# Designing an antibody Fv against the toxin MazF

The target is MazF from Lactobacillaceae: MVEKTLIIEQGKIYWIDAEPHAGREEGGHSPRSGNIRRPVLVISNNRYNVGGMALVFPITSIKKMSRYLLPLKLKKPLQIILTQILGYDMVARRAKPSGFSVTSEQLDYLKQIVVHSV

The starting antibody Fv is: VH: EVQLVESGGGLVKPGGSLRLSCAASGFTFSDYAMHWVRQTPEKRLEWVATIGLESSDTYFPDSVKGRFTISRDNAKNSLYLQMNSLRAEDTAVYYCARNYTGAPYGLSVLLDVWGQGTTVTVSS VL: DIVMTQTPLSLSVTPGQPASISCKSSQRLVFDDEDNFLNWYLQKPGQSPQLLIYYASERASGVPDRFSGSGSGTDFTLKISRVEAEDVGVYYCMQGFEVPLTFGGGTKVEIK

Here is the predicted structure of the unmutated complex.
């Protein structure tokens, strides 16, 4: 018996499989183009994540200024979409760490966004 | 001149421990994620560990997870690799490497500066 | 884990002639239909690896323009338009996309 334990950690950025999208939504590719990997930031705490489910913010390359986007302060202008908290099965979406995380200051800010949105 | 210098390699018996150090100079160390990569006697390159800007932000392959610990001391411009429960397959030249912050804004790991390496031999 | 397969394992080249090295990944390395997280390193004899190409096609600082990288998705190529004696060594591709970070097996380039 082989069991693979996926550990999902708050504040880390993971690559996940994208879902099919309706119409012209981002990530809507033909079946022949292969799997699309999308970066997400895990905001749910490590205790919540134990079962493989996580709450995440999607990350986008959109270069627009908005109070609903948080810059990651990387050289490429990647931004966290503050209005789109999503619940994903990280195991089913084949989550893998990117090797990057947000700072503790960014994480604290994101937690405040979540608190004030509910 | 950006520079990374490894030390602490040596001969150790299986089950033993070693602590590797990497001294950084010529750049603002605290601004960079850092990595350890090893080269086996067969000349294969294997990623061993990553530490982000904050010491809690660490990553390891399954082959070393639980045996190796990576840490940094930003005040001393130093990166460390603590290696425990060493095995014959851990025999390699160990390099520290800097992650490129000037890369086009990626979530891409990119190793722009490498040290000269320190040799670890695990043998009876 | 993303498997990186390099071919050939070794290459013996007459000085001044072109060389081509292939790297194939088991998963797509492209982000945003634009950036390919594939890097090339050269390890010259007796030296540590050095960055040559990043994002599949971008030359690192100080790398001569006879080196070029191309490819997208899963198939990548490093070309040397005119091999020189200083180009001797082992070339490695690496995916910088996801953990665990993985390297190709290397291609040794020699002068005939």
């Amino acid at each position: 018996m082989v069991e693979k334990t996926l550990i999902i950690e708050q504040g880390k950025i993971y690559w996940i499989d994208a879902e099919p999208h309706a119409g012209r939504e981002e990530g809507g590719h033909s079946p022949r183009s292969g799997n699309i990997r999308r970066p997400v930031l895990v905001i749910s705490n490590n205790r919540y994540n134990v079962g493989g489910m996580a709450l995440v913010f999607p990350i986008t390359s959109i270069k627009k200024m908005s109070r609903y986007l948080l810059p990651l302060k990387l050289k490429k202008p990647l931004q966290i979409i503050l209005t789109q908290i999503l619940g994903y099965d990280m195991v089913a979406r084949r989550a893998k760490p990117s090797g990057f995380s947000v700072t503790s200051e960014q994480l604290d800010y994101l937690k405040q966004i979540v608190v004030h949105s509910v | 001149e950006v520079q990374l210098v490894e030390s602490g390699g040596g001969l150790v018996k299986p089950g033993g421990s070693l602590r590797l150090s990497c001294a950084a100079s010529g750049f603002t160390f605290s601004d960079y994620a850092m990595h350890w990569v090893r080269q086996t006697p067969e000349k294969r390159l294997e990623w061993v560990a990553t530490i982000g800007l904050e010491s809690s932000d660490t990553y390891f392959p399954d082959s070393v997870k639980g045996r190796f610990t990576i840490s940094r001391d930003n005040a001393k411009n130093s990166l460390y690799l603590q290696m425990n429960s060493l095995r014959a397959e851990d025999t390699a030249v160990y390099y520290c490497a800097r992650n490129y912050t000037g890369a086009p804004y990626g979530l891409s790991v990119l190793l722009d500066v490498w040290g000269q390496g320190t040799t670890v031999t695990v043998s009876s | 884990d993303i498997v990186m397969t390099q071919t050939p394992l070794s290459l013996s080249v007459t000085p001044g002639q072109p060389a081509s090295i292939s790297c194939k990944s088991s998963q797509r390395l492209v982000f945003d239909d634009e950036d390919n997280f594939l890097n090339w390193y050269l390890q010259k004899p007796g030296q540590s690896p050095q960055l040559l190409i990043y994002y599949a096609s971008e030359r690192a600082s100080g790398v001569p323009d006879r080196f070029s990288g191309s490819g997208s998705g899963t198939d990548f190529t490093l070309k040397i338009s005119r091999v020189e004696a200083e180009d001797v060594g082992v070339y490695y591709c690496m995916q910088g996309f996801e953990v665990p970070l993985t390297f190709g097996g290397g291609t040794k380039v020699e002068i005939k």

Numbering runs sequentially along each chain and follows no antibody scheme. All statements about binding rest on assessments of predicted interfaces, so structures and outcomes alike are computed, not measured.

The site has a hydrophobic patch formed by target Ile13, Trp15, Pro39, Leu74, Leu78 and Phe100, which CDR-H3 and CDR-L1 cover. Around it lie the target's basic Lys12, Arg37, Lys75, Lys76 and Lys96. CDR-H2 meets the stretch from target Pro97 to Ser104, while CDR-L3 sits by target Trp15, Arg37 and Pro97. The starting design serves as the current lead until a variant improves on it.

## Trial 1: Light-chain Val30Ile

Light-chain Val30Ile, in CDR-L1, leaves predicted binding essentially unchanged. Neither side chain keeps a contact with the target, so the extra carbon appears to have nothing to engage. Valine stays.

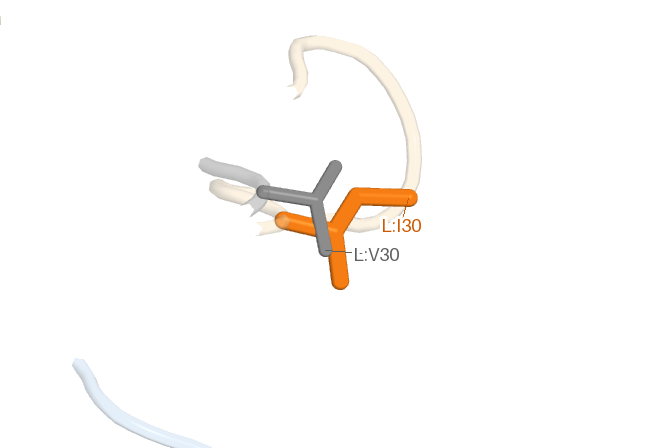
Light-chain Val30Ile is shown with the old side chain gray and the new one orange; target residues, blue in these close-ups, are too distant to appear. Only one of the repeated predictions is pictured each time, with dashes for its possible hydrogen bonds; the text follows the consensus of the predictions, so the two can differ.

## Trial 2: Heavy-chain Asp57Tyr, Thr58Val and Gly106Ala

With heavy-chain Asp57Tyr and Thr58Val in CDR-H2 and Gly106Ala in CDR-H3, the variant is expected to be a much weaker binder and is dropped. In the current lead, the aspartate hydrogen-bonds to target Ser101, the threonine backbone bonds to target Lys12, and the glycine grazes target Leu74, Lys76 and Phe100. The variant cannot be placed reliably on the target. Lost polarity or added bulk could be responsible, but no single replacement can be blamed.

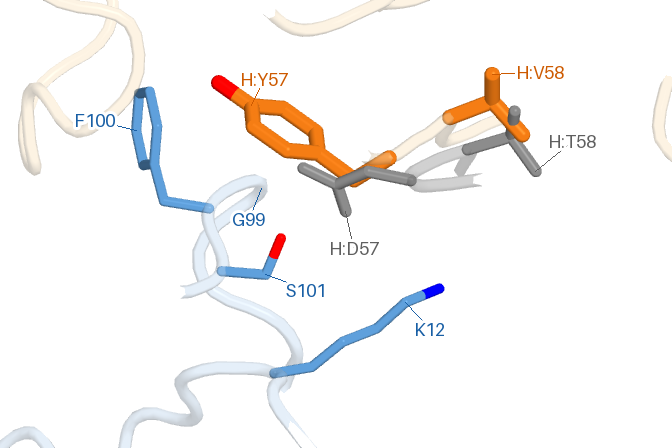
Heavy-chain Asp57Tyr and Thr58Val appear beside target Lys12, Gly99, Phe100 and Ser101.

## Trial 3: Light-chain Leu101His

Light-chain Leu101His, in CDR-L3, makes the design more likely to bind, by the model, and enters the current lead. The leucine has no lasting target contact, whereas the histidine just reaches target Ser98. Elsewhere, heavy-chain Pro104 now rests against target Lys76. A polar ring may suit a neighbouring serine better than leucine does, though so light a touch explains little.

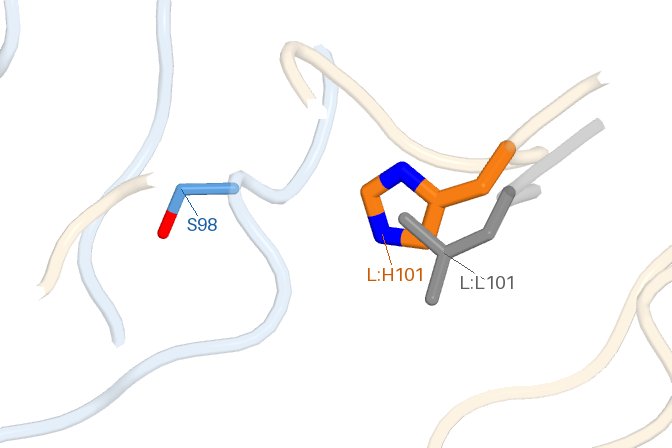
Light-chain Leu101His is shown with target Ser98.

## Trial 4: Heavy-chain Asn99Leu, Pro104Lys and Tyr105Ser

Three CDR-H3 replacements, heavy-chain Asn99Leu, Pro104Lys and Tyr105Ser, are together expected to give a much stronger binder. All three are carried forward.

Where the asparagine only brushes target Phe100, leucine packs against it, a natural pairing of an aliphatic side chain with an aromatic ring. The proline's packing and backbone hydrogen bond with target Lys76 disappear, and the incoming lysine finds no regular partner. Serine gives up the tyrosine's packing on target Lys76 and Leu78 but takes over the backbone bond. Heavy-chain Leu107 also loses contact with target Ile13. Better hydrophobic packing and a reseated loop may both contribute; this trial cannot separate them.

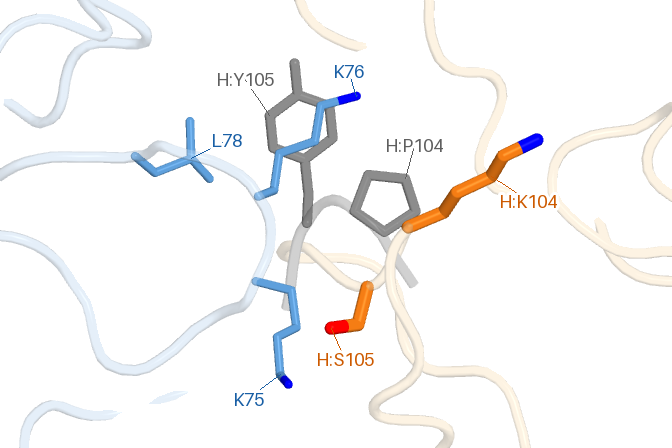
Heavy-chain Tyr105Ser and Pro104Lys appear with target Lys75, Lys76 and Leu78.

## Trial 5: Heavy-chain Thr58Ile

By the model, heavy-chain Thr58Ile in CDR-H2 makes binding far less likely, so threonine is retained. Its backbone hydrogen bond to target Lys12 fades to a glancing contact. Heavy-chain Glu54 also stops packing on target Ser104, and heavy-chain Tyr59 loses a bond to target Ser101 gained in trial 4. Isoleucine offers the same backbone atoms, so its larger, nonpolar side chain probably acts by shifting the loop.

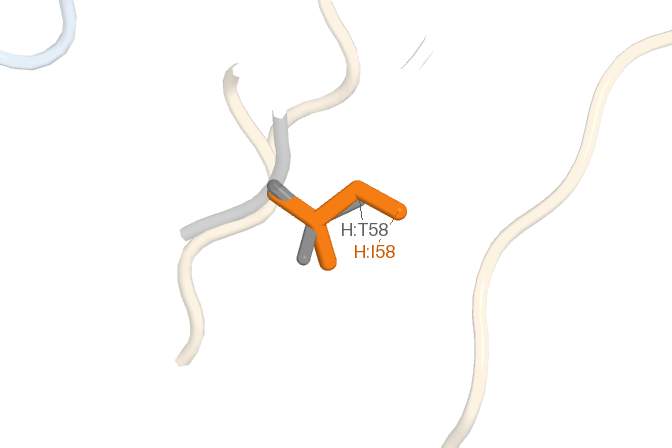
Heavy-chain Thr58Ile is shown with no target residue near enough to draw.

## Trial 6: Heavy-chain Tyr59Asp

The CDR-H2 variant heavy-chain Tyr59Asp is about as likely to bind as the current lead, by the model, and is not adopted. Tyrosine lies against target Lys12, Pro97 and Gly99 and hydrogen-bonds to target Ser101 and the Phe100 backbone. Aspartate instead forms a salt bridge with target Lys12, while approaching the like charge of target Glu9. Heavy-chain Thr101 and Ser105 gain backbone bonds to target Lys75. The new polar contacts seem to offset the lost ring.

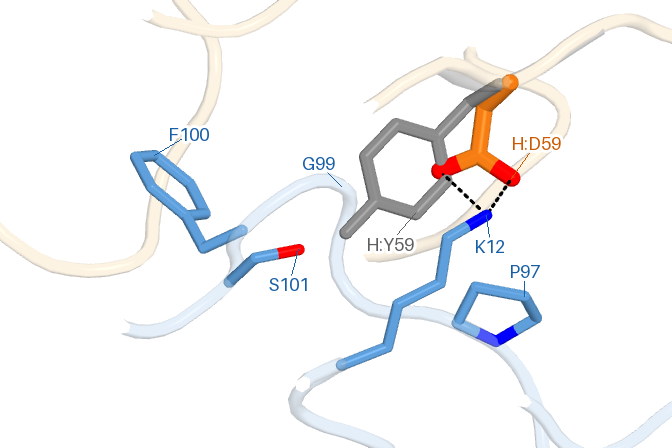
Heavy-chain Tyr59Asp appears among target Lys12, Pro97, Gly99, Phe100 and Ser101.

## Trial 7: Heavy-chain Tyr59Phe and Gly102Ser, light-chain Phe31Asp

Combining heavy-chain Tyr59Phe and Gly102Ser with light-chain Phe31Asp is expected to weaken binding greatly, and none is kept. No dependable complex emerges, so only the old contacts offer clues. Phenylalanine lacks the tyrosine's hydrogen-bonding hydroxyl, and the CDR-H3 glycine lies just within reach of target Lys75. Light-chain Phe31 covers target Trp15, Pro39 and Leu78, where a charge would plausibly be costly, although that replacement is not tested alone.

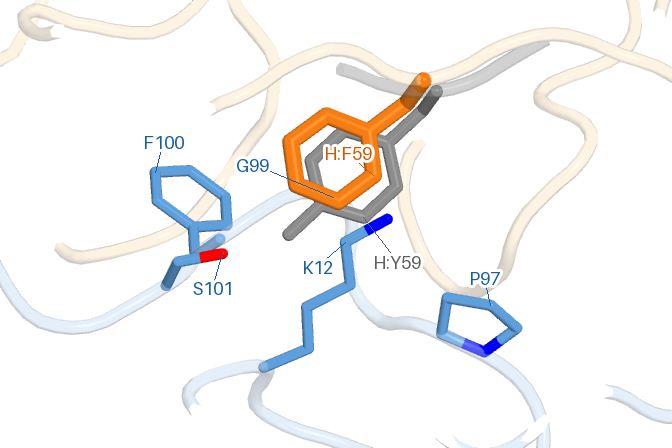
Heavy-chain Tyr59Phe is overlaid on the earlier design's pose, near target Lys12, Pro97, Gly99, Phe100 and Ser101.

## Trial 8: Light-chain Ala60Phe

A stronger binder is expected from light-chain Ala60Phe in CDR-L2, and this variant becomes the current lead. Neither residue holds a target contact, so the effect appears indirect. Light-chain Glu34 gains a salt bridge with target Lys76, heavy-chain Ser105 adds a backbone bond with target Lys75, and heavy-chain Leu107 regains target Ile13. Heavy-chain Tyr59 loses its bond to target Ser101. The ring may help settle neighbouring loops, but the contacts do not show how.

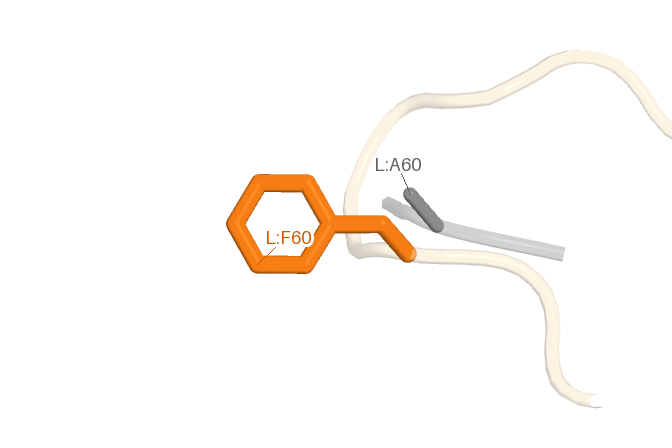
Light-chain Ala60Phe is shown with no target residue in drawing range.

## Trial 9: Light-chain Val30Ile

Light-chain Val30Ile, repeated on the current lead, again makes binding neither more nor less likely, by the model. This CDR-L1 position still has no consistent partner on the target, and valine remains.

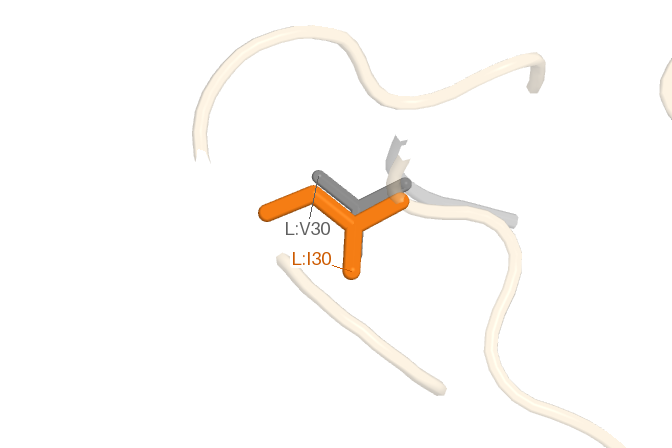
Light-chain Val30Ile appears without any nearby target residue.

## Trial 10: Heavy-chain Ser105Asn

Heavy-chain Ser105Asn in CDR-H3 is expected to be a weaker binder and is set aside. Serine pairs its backbone with those of target Lys75 and Lys76, while asparagine merely skims both residues. The salt bridge from light-chain Glu34 to target Lys76 goes too. The larger side chain may hinder the close approach that backbone pairing requires.

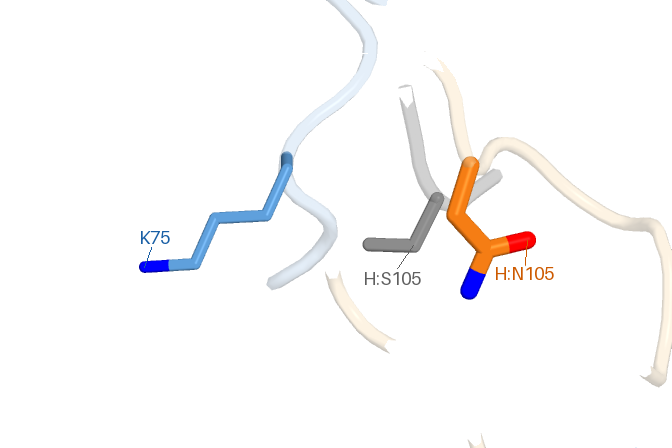
Heavy-chain Ser105Asn is shown beside target Lys75.

## Trial 11: Heavy-chain Tyr59Phe and Ser108Trp, light-chain Glu98Asp

A variant carrying heavy-chain Tyr59Phe and Ser108Trp plus light-chain Glu98Asp is far less likely to bind, by the model. The current lead stands. The variant's position on the target is uncertain, and each replacement offers a possible cause. Losing the tyrosine hydroxyl could break the bond to the target Phe100 backbone. Tryptophan adds bulk where the CDR-H3 serine grazes that same residue. Shortening the CDR-L3 glutamate could disturb its salt bridge with target Arg37 and its packing on target Lys96.

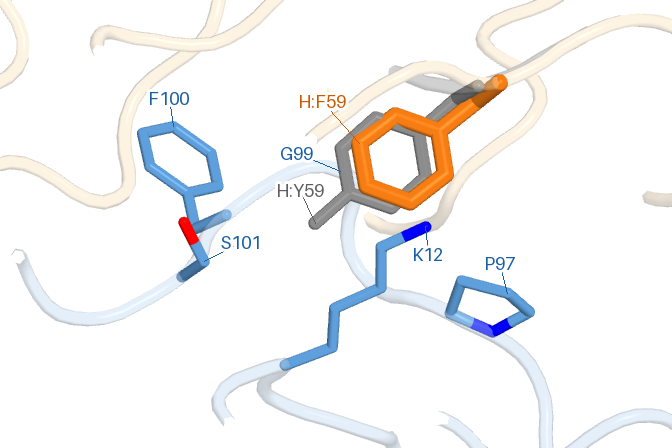
Heavy-chain Tyr59Phe is superimposed on the earlier design's pose, with target Lys12, Pro97, Gly99, Phe100 and Ser101.

## Trial 12: Heavy-chain Ser108Leu

Heavy-chain Ser108Leu in CDR-H3 lowers the modelled likelihood of binding, so serine stays. Leucine, like serine, makes only faint contact with target Phe100. Heavy-chain Tyr59 recovers its bond to target Ser101, but heavy-chain Ser105 loses its backbone bond with target Lys75, and light-chain Glu34 its salt bridge with target Lys76. The added bulk seems to disturb the loop without earning useful packing.

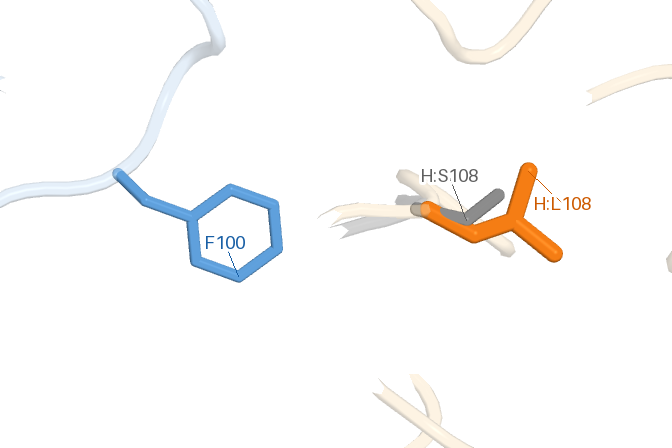
Heavy-chain Ser108Leu appears next to target Phe100.

## Trial 13: Heavy-chain Glu54Gln, Tyr59Thr and Gly102Ala

Much weaker binding is expected from heavy-chain Glu54Gln, Tyr59Thr and Gly102Ala, and the set is discarded. In CDR-H2, the glutamate packs against target Thr103 and Ser104 and hydrogen-bonds to the latter; glutamine keeps none of this. Threonine exchanges the tyrosine's broad contacts for a hydrogen bond to target Lys12. In CDR-H3, alanine meets target Phe100, whereas glycine brushes target Lys75, and heavy-chain Ser105 loses its backbone pairing. Light-chain Glu98 gains packing on target Trp15. The pattern suggests that both heavy-chain loops shift, without singling out a cause.

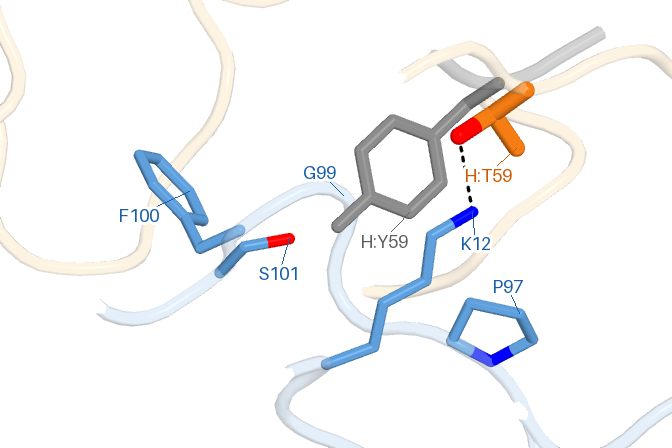
Heavy-chain Tyr59Thr is shown with target Lys12, Pro97, Gly99, Phe100 and Ser101.

## Trial 14: Heavy-chain Asp57Ser and Leu107Val, light-chain Phe31Tyr

Heavy-chain Asp57Ser and Leu107Val, together with light-chain Phe31Tyr, leave the design far less likely to bind, by the model, and are not retained. The prediction settles on no trustworthy arrangement. In the current lead, heavy-chain Leu107 spans the hydrophobic patch, which the shorter valine may underfill. Tyrosine brings a hydroxyl to a ring facing that patch, and serine may fall short of the aspartate's partner, target Ser101. Their separate costs are unknown.

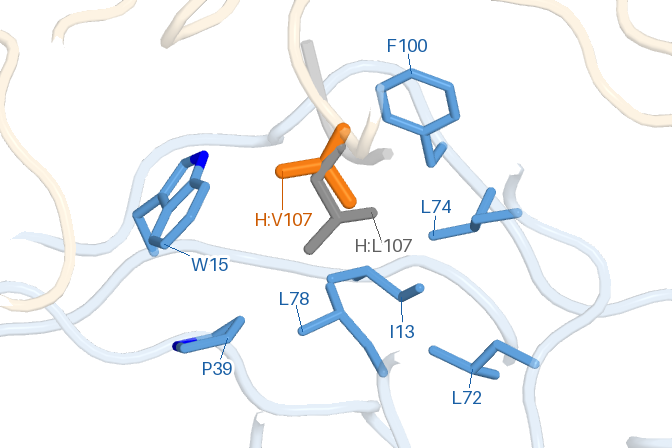
Heavy-chain Leu107Val appears amid target Ile13, Trp15, Pro39, Leu72, Leu74, Leu78 and Phe100.

## Trial 15: Heavy-chain Ser105Gly

With heavy-chain Ser105Gly, the design is expected to be a weaker binder, and serine is kept. The backbone bonds with target Lys75 and Lys76 vanish, as does the light-chain Glu34 salt bridge. New contacts from heavy-chain Tyr59 to target Phe100 and Ser101 do not compensate. Since asparagine also loses the pairing, serine may be small enough to fit while restraining the backbone more than glycine can.

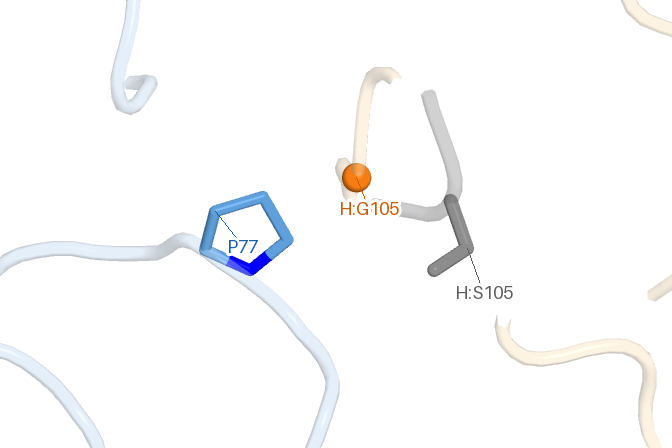
Heavy-chain Ser105Gly is shown near target Pro77, with the old binder laid onto the new pose.

## Trial 16: Heavy-chain Tyr59Ile

Heavy-chain Tyr59Ile is less likely to bind, by the model, leaving the current lead in place. Isoleucine retains packing on target Pro97 but loses target Lys12, Gly99 and the bond to the Phe100 backbone. A new salt bridge between light-chain Asp1 and target Lys4 does not restore the balance. Comparison with aspartate in trial 6 suggests that the ring can be spared when other interactions make up for it.

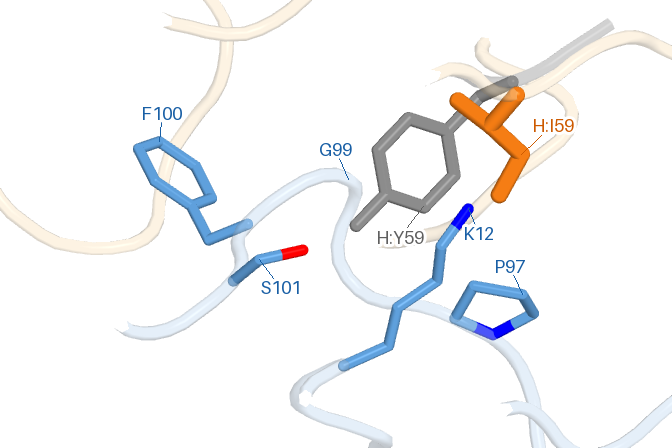
Heavy-chain Tyr59Ile appears with target Lys12, Pro97, Gly99, Phe100 and Ser101.

## Trial 17: Light-chain Asp35Leu

Light-chain Asp35Leu in CDR-L1 is expected to give a far weaker binder and is rejected. Aspartate forms a salt bridge with target Lys76, whereas the uncharged leucine makes no stable contact. Light-chain Glu34 loses its bridge too, and heavy-chain Ser105 its backbone pairing, although light-chain Glu98 gains packing on target Trp15. The aspartate may hold the target's lysine loop where both antibody chains can engage it.

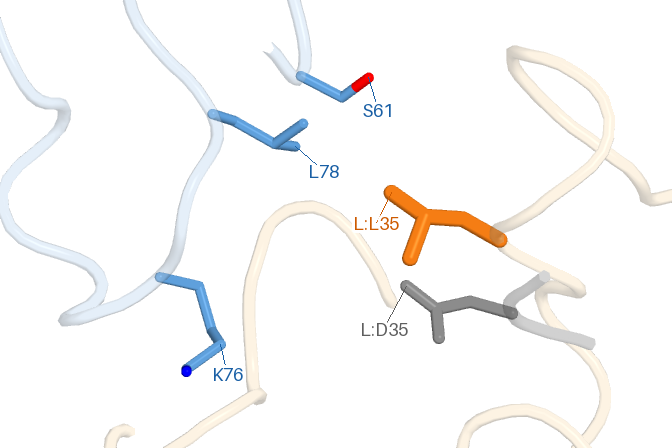
Light-chain Asp35Leu is shown with target Ser61, Lys76 and Leu78.

## The final design

The best design overall is that of trial 8, which is expected to be a much stronger binder than the start. It carries heavy-chain Asn99Leu, Pro104Lys and Tyr105Ser, with light-chain Ala60Phe and Leu101His.

Its sequence is: VH: EVQLVESGGGLVKPGGSLRLSCAASGFTFSDYAMHWVRQTPEKRLEWVATIGLESSDTYFPDSVKGRFTISRDNAKNSLYLQMNSLRAEDTAVYYCARLYTGAKSGLSVLLDVWGQGTTVTVSS VL: DIVMTQTPLSLSVTPGQPASISCKSSQRLVFDDEDNFLNWYLQKPGQSPQLLIYYASERFSGVPDRFSGSGSGTDFTLKISRVEAEDVGVYYCMQGFEVPHTFGGGTKVEIK

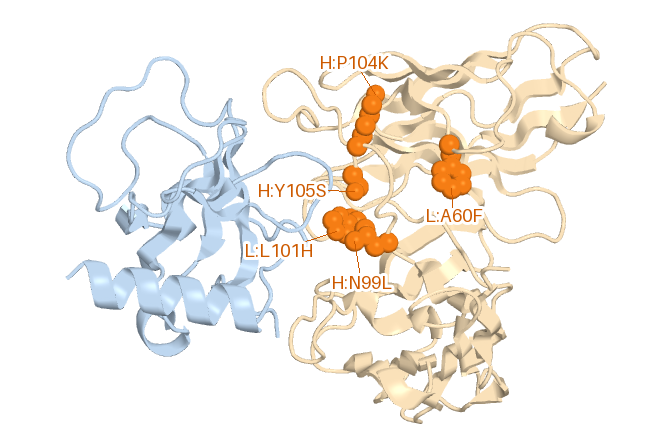
The whole final complex shows the target in pale blue and the binder in pale orange, with side chains that differ from the start as orange spheres.

## What MazF wants from a binder

The predictions favor nonpolar cover for the hydrophobic patch: heavy-chain Leu107 across it, heavy-chain Leu99 and Val109 on target Phe100, and light-chain Phe31, Phe37 and Phe97 around target Trp15. Support for these comes from contacts and combined replacements, since none is changed alone.

At the basic rim, they favor acidic side chains, especially light-chain Asp35 facing target Lys76. Light-chain Glu34 shares that lysine, and light-chain Glu98 pairs with target Arg37. Backbone hydrogen bonds fare best with the small, polar heavy-chain Thr58 and Ser105. Heavy-chain Glu54 and Asp57 bond to target serines, while heavy-chain position 59 accepts tyrosine or aspartate. Light-chain Phe60 and His101 are preferred despite little or no direct contact.

The predictions disfavor isoleucine at heavy-chain 58 or 59, asparagine or glycine at heavy-chain 105, and leucine at heavy-chain 108 or light-chain 35. Each of these also alters contacts elsewhere, so a replacement is best judged by its effect on the whole modelled interface.